The binder, a nanobody, covered a largely hydrophobic pocket between the helices and strands of a nuclear transport factor 2 family protein from Algoriphagus, together with part of the surrounding rim.

Target sequence: MSMTEKEQILICEAKFLRAMASGDLALLDSLLDSRLVFHIPSGQFMTKEMDLENFRSVPMKMHQISSEEPIISVFEGVSIVSVVVHLNAEYSGKPVQGKFRHIRIWKKSRENAWKVIGGSGIMLQ

Starting nanobody: QVQLQESGGGLVQAGGSLRLSCTYSGQTSSINWMGWFRQAPGKERETVATINRSGSIAQYADAVKGRFTISRDNAKDTVYLEMNSLKPEDTAVYYCASIIYFGGFELSGNWGQGTQVTVSS

Folding the sequences together gives this model.
Amino acid sequence: MSMTEKEQILICEAKFLRAMASGDLALLDSLLDSRLVFHIPSGQFMTKEMDLENFRSVPMKMHQISSEEPIISVFEGVSIVSVVVHLNAEYSGKPVQGKFRHIRIWKKSRENAWKVIGGSGIMLQ
Amino acid sequence: QVQLQESGGGLVQAGGSLRLSCTYSGQTSSINWMGWFRQAPGKERETVATINRSGSIAQYADAVKGRFTISRDNAKDTVYLEMNSLKPEDTAVYYCASIIYFGGFELSGNWGQGTQVTVSS
Repeated sequence: MSMTEKEQILICEAKFLRAMASGDLALLDSLLDSRLVFHIPSGQFMTKEMDLENFRSVPMKMHQISSEEPIISVFEGVSIVSVVVHLNAEYSGKPVQGKFRHIRIWKKSRENAWKVIGGSGIMLQ
Repeated sequence: QVQLQESGGGLVQAGGSLRLSCTYSGQTSSINWMGWFRQAPGKERETVATINRSGSIAQYADAVKGRFTISRDNAKDTVYLEMNSLKPEDTAVYYCASIIYFGGFELSGNWGQGTQVTVSS
């Protein structure tokens, strides 16, 4: 039974959250397009290289990262995901937590692999 | 714990220059991104400039591009903001902070106490 593009994107979203939670740089690298355009809540632009460098160097310990209320729109090889993400983590021994609404844009490559090509987040608290 | 201390603020006439310094101490091995932020009376705090650990990548708010330069000296555990061609609109308390960016999340790190910059017309 073949999966719909929506079902494929739900799997990709789960992989993305798992990669962040475990610090799996290889998986993150495979899910991010090299030309990624991303804005963080402060409005600053972040590249793929910046994002991967943060995972490499930041002493973040994830206790919980989960998502809810996904809205997924599929446009023949492109998908827009709006999702509420909950983060409970520890940065250098200091607890950090937050609630965010993320939008992520996925594009299917020639190899039928989905990659994030853009996104943004806002803090919901 | 990371502690941050700003210095170099003061009163300056429009068109003038100031250099702000932010010295950080403590568990500094965990600091990767640093930023300068400002808050004018009655306004929300805004990002002025950010810089990565190596100092190779810096980003600026549009309002300060070409006038302000962020830099860091990791041997001195210090981040700088060179402010040139100052305008009365630049009047604010300036804060240094570490920035935690992680997987699409922006989380507050540690903040300094702030240093006042006043630009007179």

Structures and outcomes were computed rather than measured, with each edit's effect inferred from how a predictive model rated the interface. Residues were numbered sequentially along each chain, not by an antibody scheme. Each mutant was made from, and compared with, the best design so far, called the parent.

Glu106Arg, in CDR3, was predicted to impair binding. The glutamate had lain against target Ile40, Pro41 and Ser42, hydrogen bonding to both the backbone and the side chain of the serine. Arginine is longer, oppositely charged and unsuited to accepting such bonds, which may explain the loss, although the mutant could not be placed reliably. Glu106 was kept.

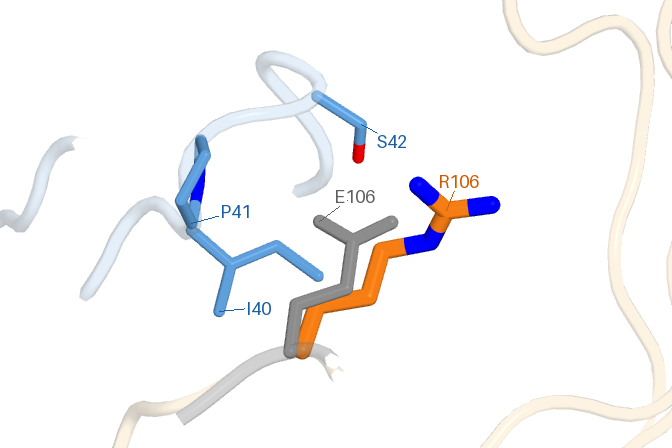
Glu106Arg beside target Ile40, Pro41 and Ser42, with the old side chain in gray, the new one in orange and target residues in blue. The close-ups each come from a single predicted structure, whose polar contacts are dashed; the text follows the consensus of the predictions, so the two can differ.

Phe105Leu, also in CDR3, left predicted affinity about the same. Leucine preserved the ring's contacts with target Met20, Leu87, Phe100 and His102 but no longer reached Ile65 or Val85, while binder Asn32 gained a hydrogen bond to target Ser57. A smaller hydrophobic side chain thus appeared adequate here, but the edit was not carried forward.

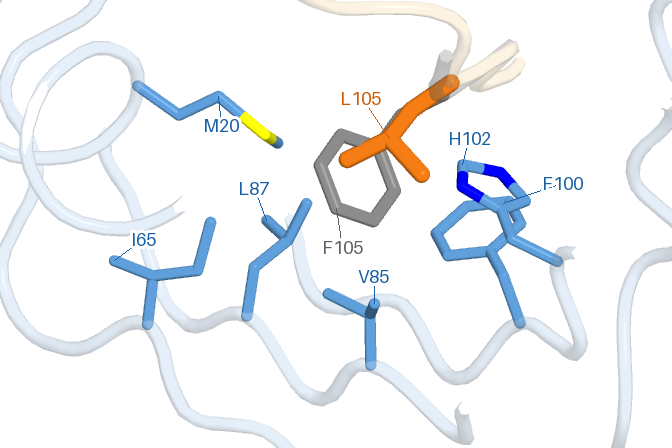
Phe105Leu among target Met20, Ile65, Val85, Leu87, Phe100 and His102.

The CDR1 mutant Ser30Asn ranked roughly level with the parent. Serine had touched target Pro59 and hydrogen bonded to target Ser92 and, through its own backbone, to target Tyr91. Asparagine is also small and polar, but the mutant's modelled position was too uncertain to show whether those bonds survived. The parent was unchanged.

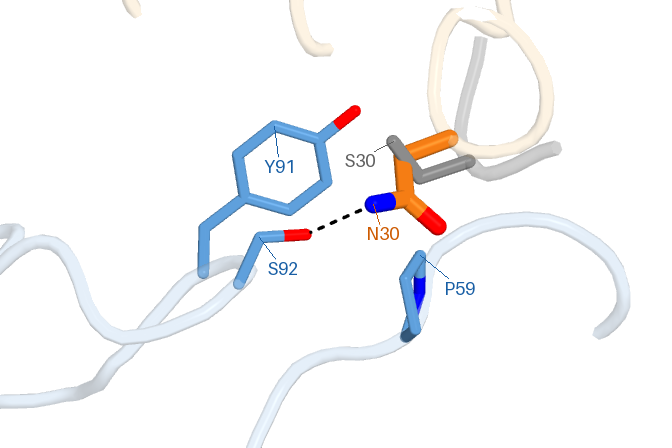
Ser30Asn near target Pro59, Tyr91 and Ser92.

With Ile57Thr, in CDR2, the modelled interface improved. Both side chains rested on target Met50, so threonine maintained the contact with less hydrophobic bulk. A hydrogen bond formed between binder Asn32 and target Ser57, but it had also appeared with Phe105Leu without a net benefit, so the contacts did not clearly explain the gain. This mutant became the parent.

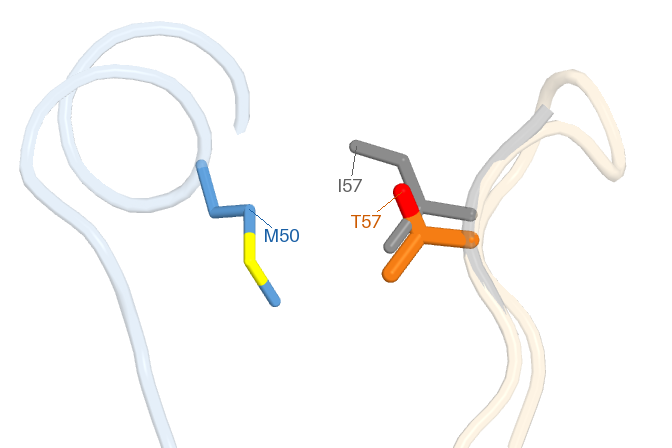
Ile57Thr next to target Met50.

Gly104Ser and Phe105Met, made together in CDR3, increased predicted affinity. The glycine backbone had hydrogen bonded to target His102, whereas serine lay against target Phe38 and Met46 and directed a backbone bond to target Asp51. Methionine retained the phenylalanine's contacts with target Leu87, Phe100 and His102 and gave up Met20, Ile65 and Val85.

Neighbouring contacts shifted as well. The backbone bond of binder Gly103 moved from target Asp51 to Asn54, binder Ile100 and Phe102 reached target Val58 and Met20, respectively, and binder Trp33 lost its packing against target Met50 and Asn54. The loop may have settled more favorably into the pocket, but neither edit could be credited alone. Both were carried forward.

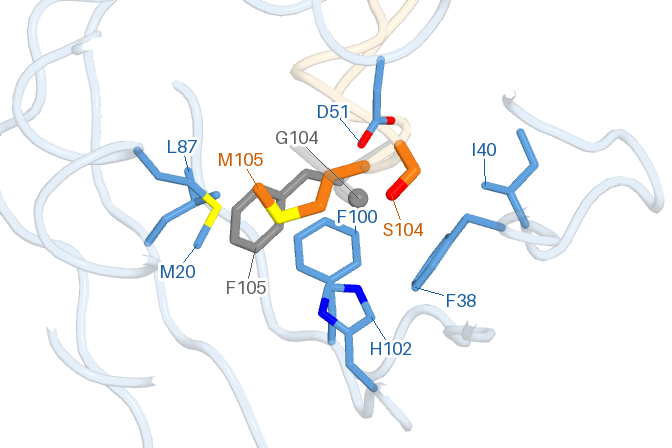
Gly104Ser and Phe105Met with target Met20, Phe38, Ile40, Asp51, Leu87, Phe100 and His102.

Phe102Pro, in CDR3, produced a large predicted loss. Phenylalanine had occupied a hydrophobic cluster formed by target Met20, Phe55, Met60 and Met62. No dependable arrangement emerged for the mutant, but proline would be expected to leave much of that space empty while constraining the loop's backbone. The edit was discarded.

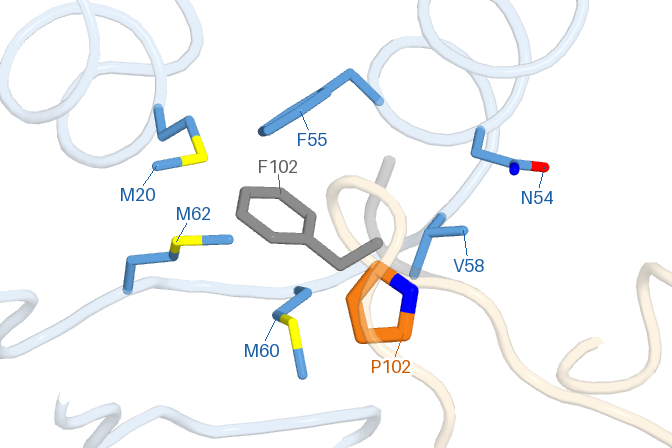
Phe102Pro amid target Met20, Asn54, Phe55, Val58, Met60 and Met62.

Ser30Ile, in CDR1, ranked worse than the parent. Like the serine, isoleucine touched target Tyr91 and made a backbone hydrogen bond to it. Elsewhere, binder Asn52 gained a hydrogen bond to target Glu53, but binder Trp33, Ile100 and Leu107 lost contact with target Met46, Val58 and Met60, respectively. A bulky branched residue on the rim may have displaced the nanobody enough to loosen its packing. Serine stayed.

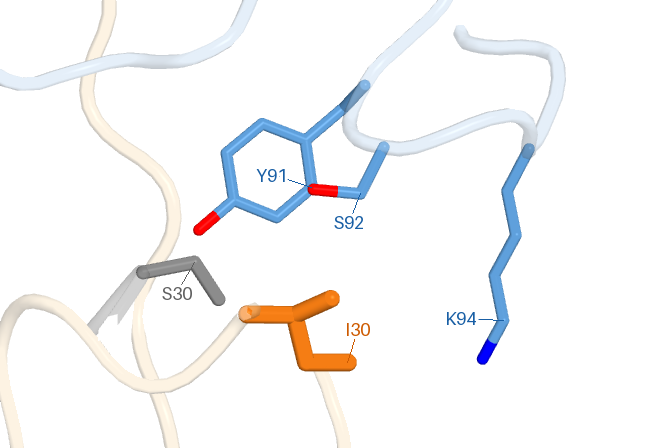
Ser30Ile beside target Tyr91, Ser92 and Lys94.

The CDR3 edit Ile100Val was predicted to improve binding. Valine, shorter by one carbon, held the same contacts with target Val58 and Tyr91. Binder Trp33 regained target Met50, binder Tyr101 met target Gln44, and the nanobody's framework residue Thr47 hydrogen bonded to the backbone of target Ser42. In exchange, binder Ser30 lost its backbone bond to target Tyr91, and binder Gln59 and Leu107 parted from target Gln44 and Phe100, respectively. The smaller side chain plausibly allowed a better overall fit, and it was adopted.

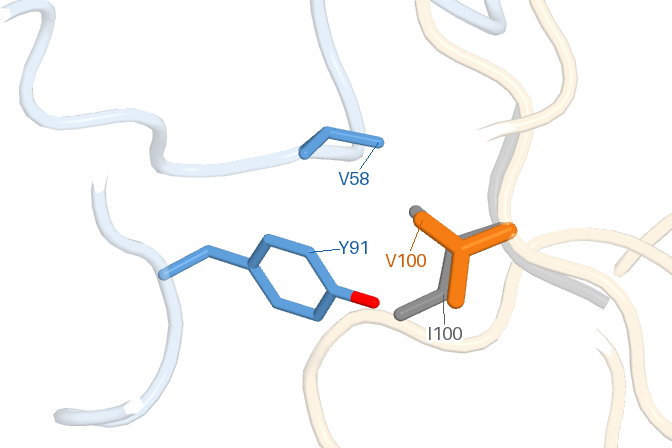
Ile100Val with target Val58 and Tyr91.

With Gly103Asn, in CDR3, predicted affinity decreased sharply. The glycine backbone had hydrogen bonded to target Asn54, and the mutant's contacts could not be assigned with confidence. Glycine needs little room and adopts backbone angles that are difficult for most residues, and either property could have mattered inside the pocket. The parent was retained.

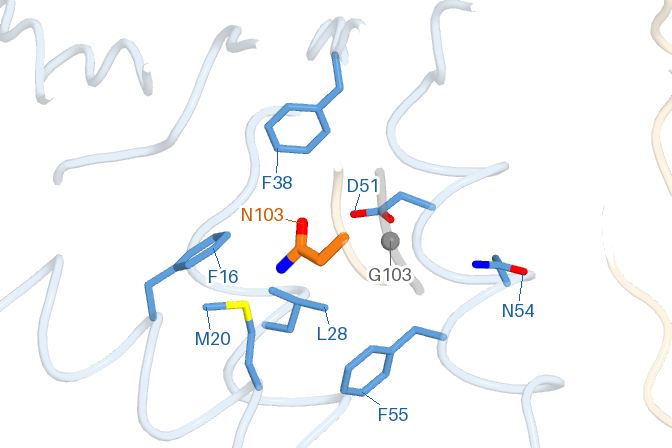
Gly103Asn surrounded by target Phe16, Met20, Leu28, Phe38, Asp51, Asn54 and Phe55.

A mutant combining Ser29Ala and Ser30Gly in CDR1 with Phe102Trp in CDR3 gave a predicted gain. Binder Ser29 had hydrogen bonded to target Ser92, and Ser30 had leaned on target Tyr91, whereas their replacements only grazed the rim. Tryptophan kept the phenylalanine's contacts with target Met20, Phe55, Val58, Met60 and Met62 and extended to Leu87. Fuller occupation of the pocket may have outweighed the weaker CDR1 contacts, though no edit was tested separately. All three entered the parent.

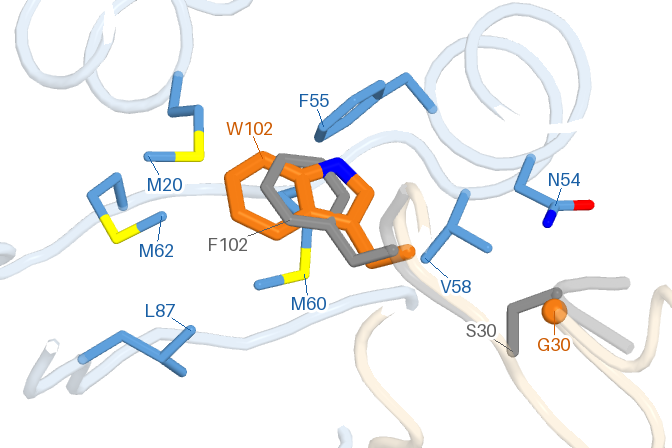
Phe102Trp and Ser30Gly, shown with target Met20, Asn54, Phe55, Val58, Met60, Met62 and Leu87.

Glu106Pro, in CDR3, made the modelled interface deteriorate severely. In this parent the glutamate lay against target Met123 and no longer bonded to target Ser42. That modest contact hardly accounted for so large a loss, and the mutant had no reliable placement. Proline may instead have distorted the backbone between binder Met105 and Leu107. It was not adopted.

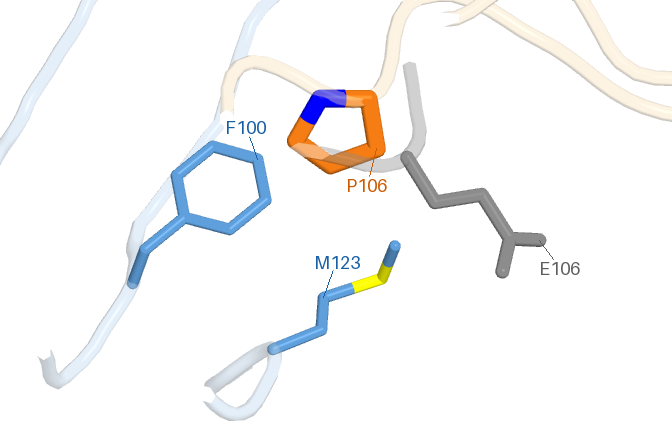
Glu106Pro, with the mutant laid onto the parent's pose, near target Phe100 and Met123.

Asn32Asp, Arg53Ala and Ser108Arg, one in each CDR, together ranked far worse. In the parent, Asn32 had hydrogen bonded to target Ser57, Arg53 had only brushed that serine, and Ser108 had hydrogen bonded to target Tyr91. New charges or the bulk of Arg108 might have disrupted these polar contacts, but the mutant's geometry was uncertain and no single edit could be blamed. None was kept.

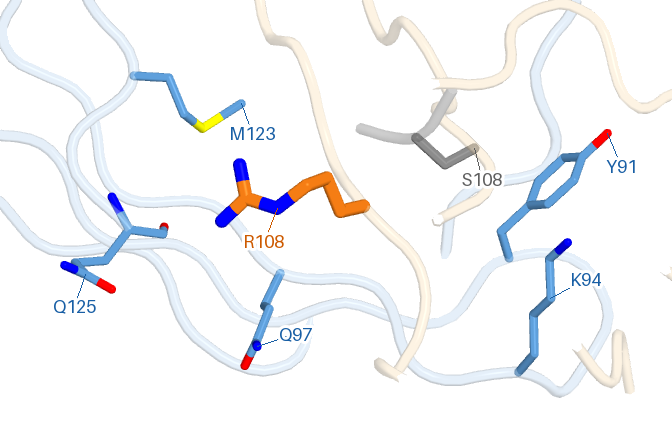
Ser108Arg near target Tyr91, Lys94, Gln97, Met123 and Gln125.

Val100Thr, in CDR3, was predicted to impair binding greatly. Threonine still touched target Tyr91 but lost Val58. Binder Gly30 gained a backbone bond to target Tyr91, while binder Trp102 withdrew from target Leu87, and hydrogen bonds from binder Thr47 and Ser104 to target Ser42 and Asp51, respectively, disappeared. Because threonine nearly matches valine in shape, the likely cause was a hydroxyl replacing a methyl group against a nonpolar surface. Valine remained.

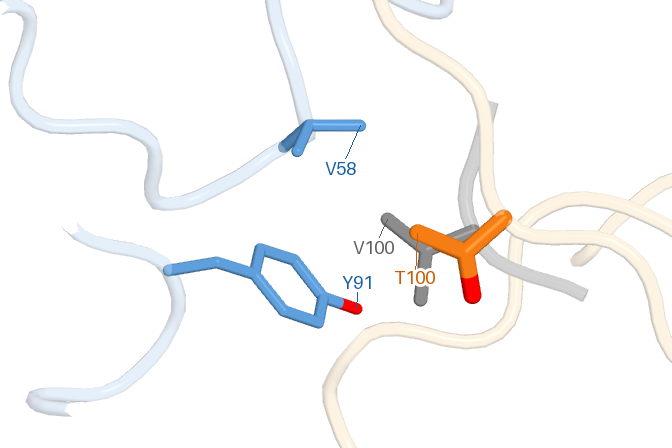
Val100Thr beside target Val58 and Tyr91.

Pairing Arg53Gly in CDR2 with Val100His in CDR3 led to a large predicted loss. Arginine had scarcely reached target Ser57, whereas valine had sat against target Val58 and Tyr91. The mutant could not be positioned with confidence. A poor fit of the larger, more polar histidine would agree with the threonine result, although a contribution from glycine could not be excluded. Both edits were dropped.

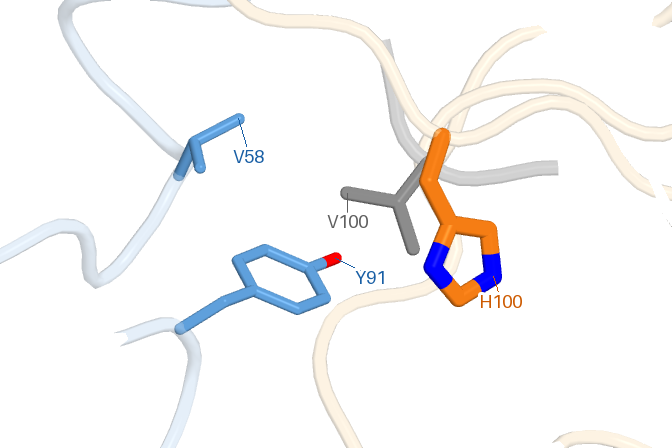
Val100His next to target Val58 and Tyr91.

With Arg53Lys, in CDR2, predicted affinity increased. Arginine's marginal contact with target Ser57 gave way to a lysine with no persistent target contact, and binder Ser104 lost a hydrogen bond to target Asp51 while keeping its backbone bond to that residue. These changes did not explain the gain. The mutant became the parent.

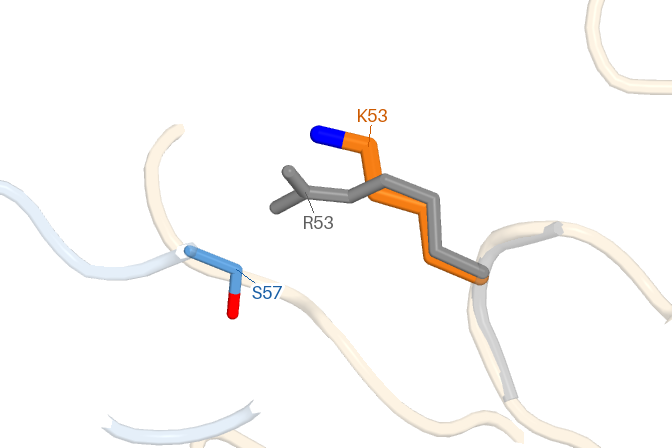
Arg53Lys near target Ser57.

The CDR2 mutant Gln59Tyr ranked worse. Glutamine had rested against target Phe45 and hydrogen bonded to its backbone. Tyrosine lay against target Gln44 instead, and binder Tyr101 lost both its packing and its hydrogen bond with that residue. The slender amide seemed better suited to this target strand than a ring that could compete with Tyr101. Gln59 was kept.

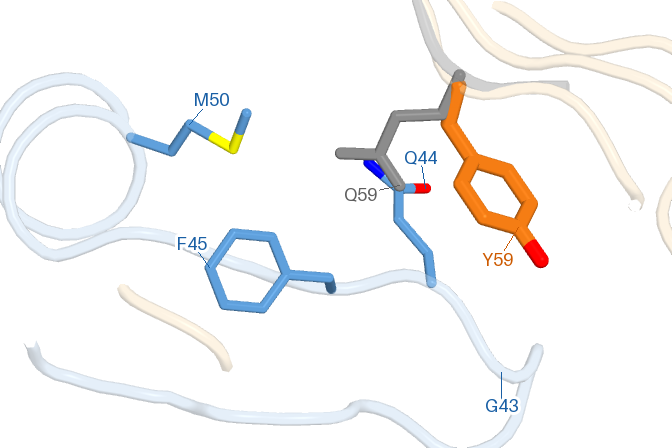
Gln59Tyr with target Gly43, Gln44, Phe45 and Met50.

The best design overall was the parent established by Arg53Lys, carrying Ser29Ala, Ser30Gly, Arg53Lys, Ile57Thr, Ile100Val, Phe102Trp, Gly104Ser and Phe105Met. It ranked far better than the starting nanobody, and its interface was predicted with confidence.

Final nanobody: QVQLQESGGGLVQAGGSLRLSCTYSGQTAGINWMGWFRQAPGKERETVATINKSGSTAQYADAVKGRFTISRDNAKDTVYLEMNSLKPEDTAVYYCASIVYWGSMELSGNWGQGTQVTVSS

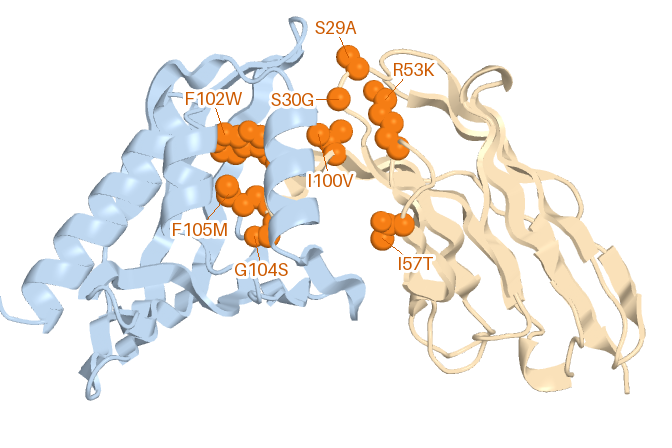
The final complex, with the target in pale blue, the binder in pale orange and side chains that differ from the start as orange spheres.

Against this target, the predictions favored a binder whose CDR3 filled the pocket with hydrophobic side chains. Binder position 102 suited a large aromatic residue, facing target Met20, Phe55, Val58, Met60, Met62 and Leu87. Binder position 100 did best with a small nonpolar one against target Val58 and Tyr91, with valine ahead of isoleucine and far ahead of threonine. Position 105 of the binder accommodated hydrophobic residues without a ring. Binder Gly103 and Ser104 supplied backbone hydrogen bonds to target Asn54 and Asp51, while binder Trp33, Tyr101 and Leu107, which were never varied, provided further packing.

Around the rim, the favored binder had threonine at 57 against target Met50, glutamine at 59 bonded to the backbone of target Phe45, asparagine at 32 bonded to target Ser57, a small residue at 30 and, for unclear reasons, lysine at 53. The predictions argued against giving the binder proline at 102 or 106, a polar residue at 100, asparagine in place of Gly103, arginine at 106, isoleucine at 30 or tyrosine at 59.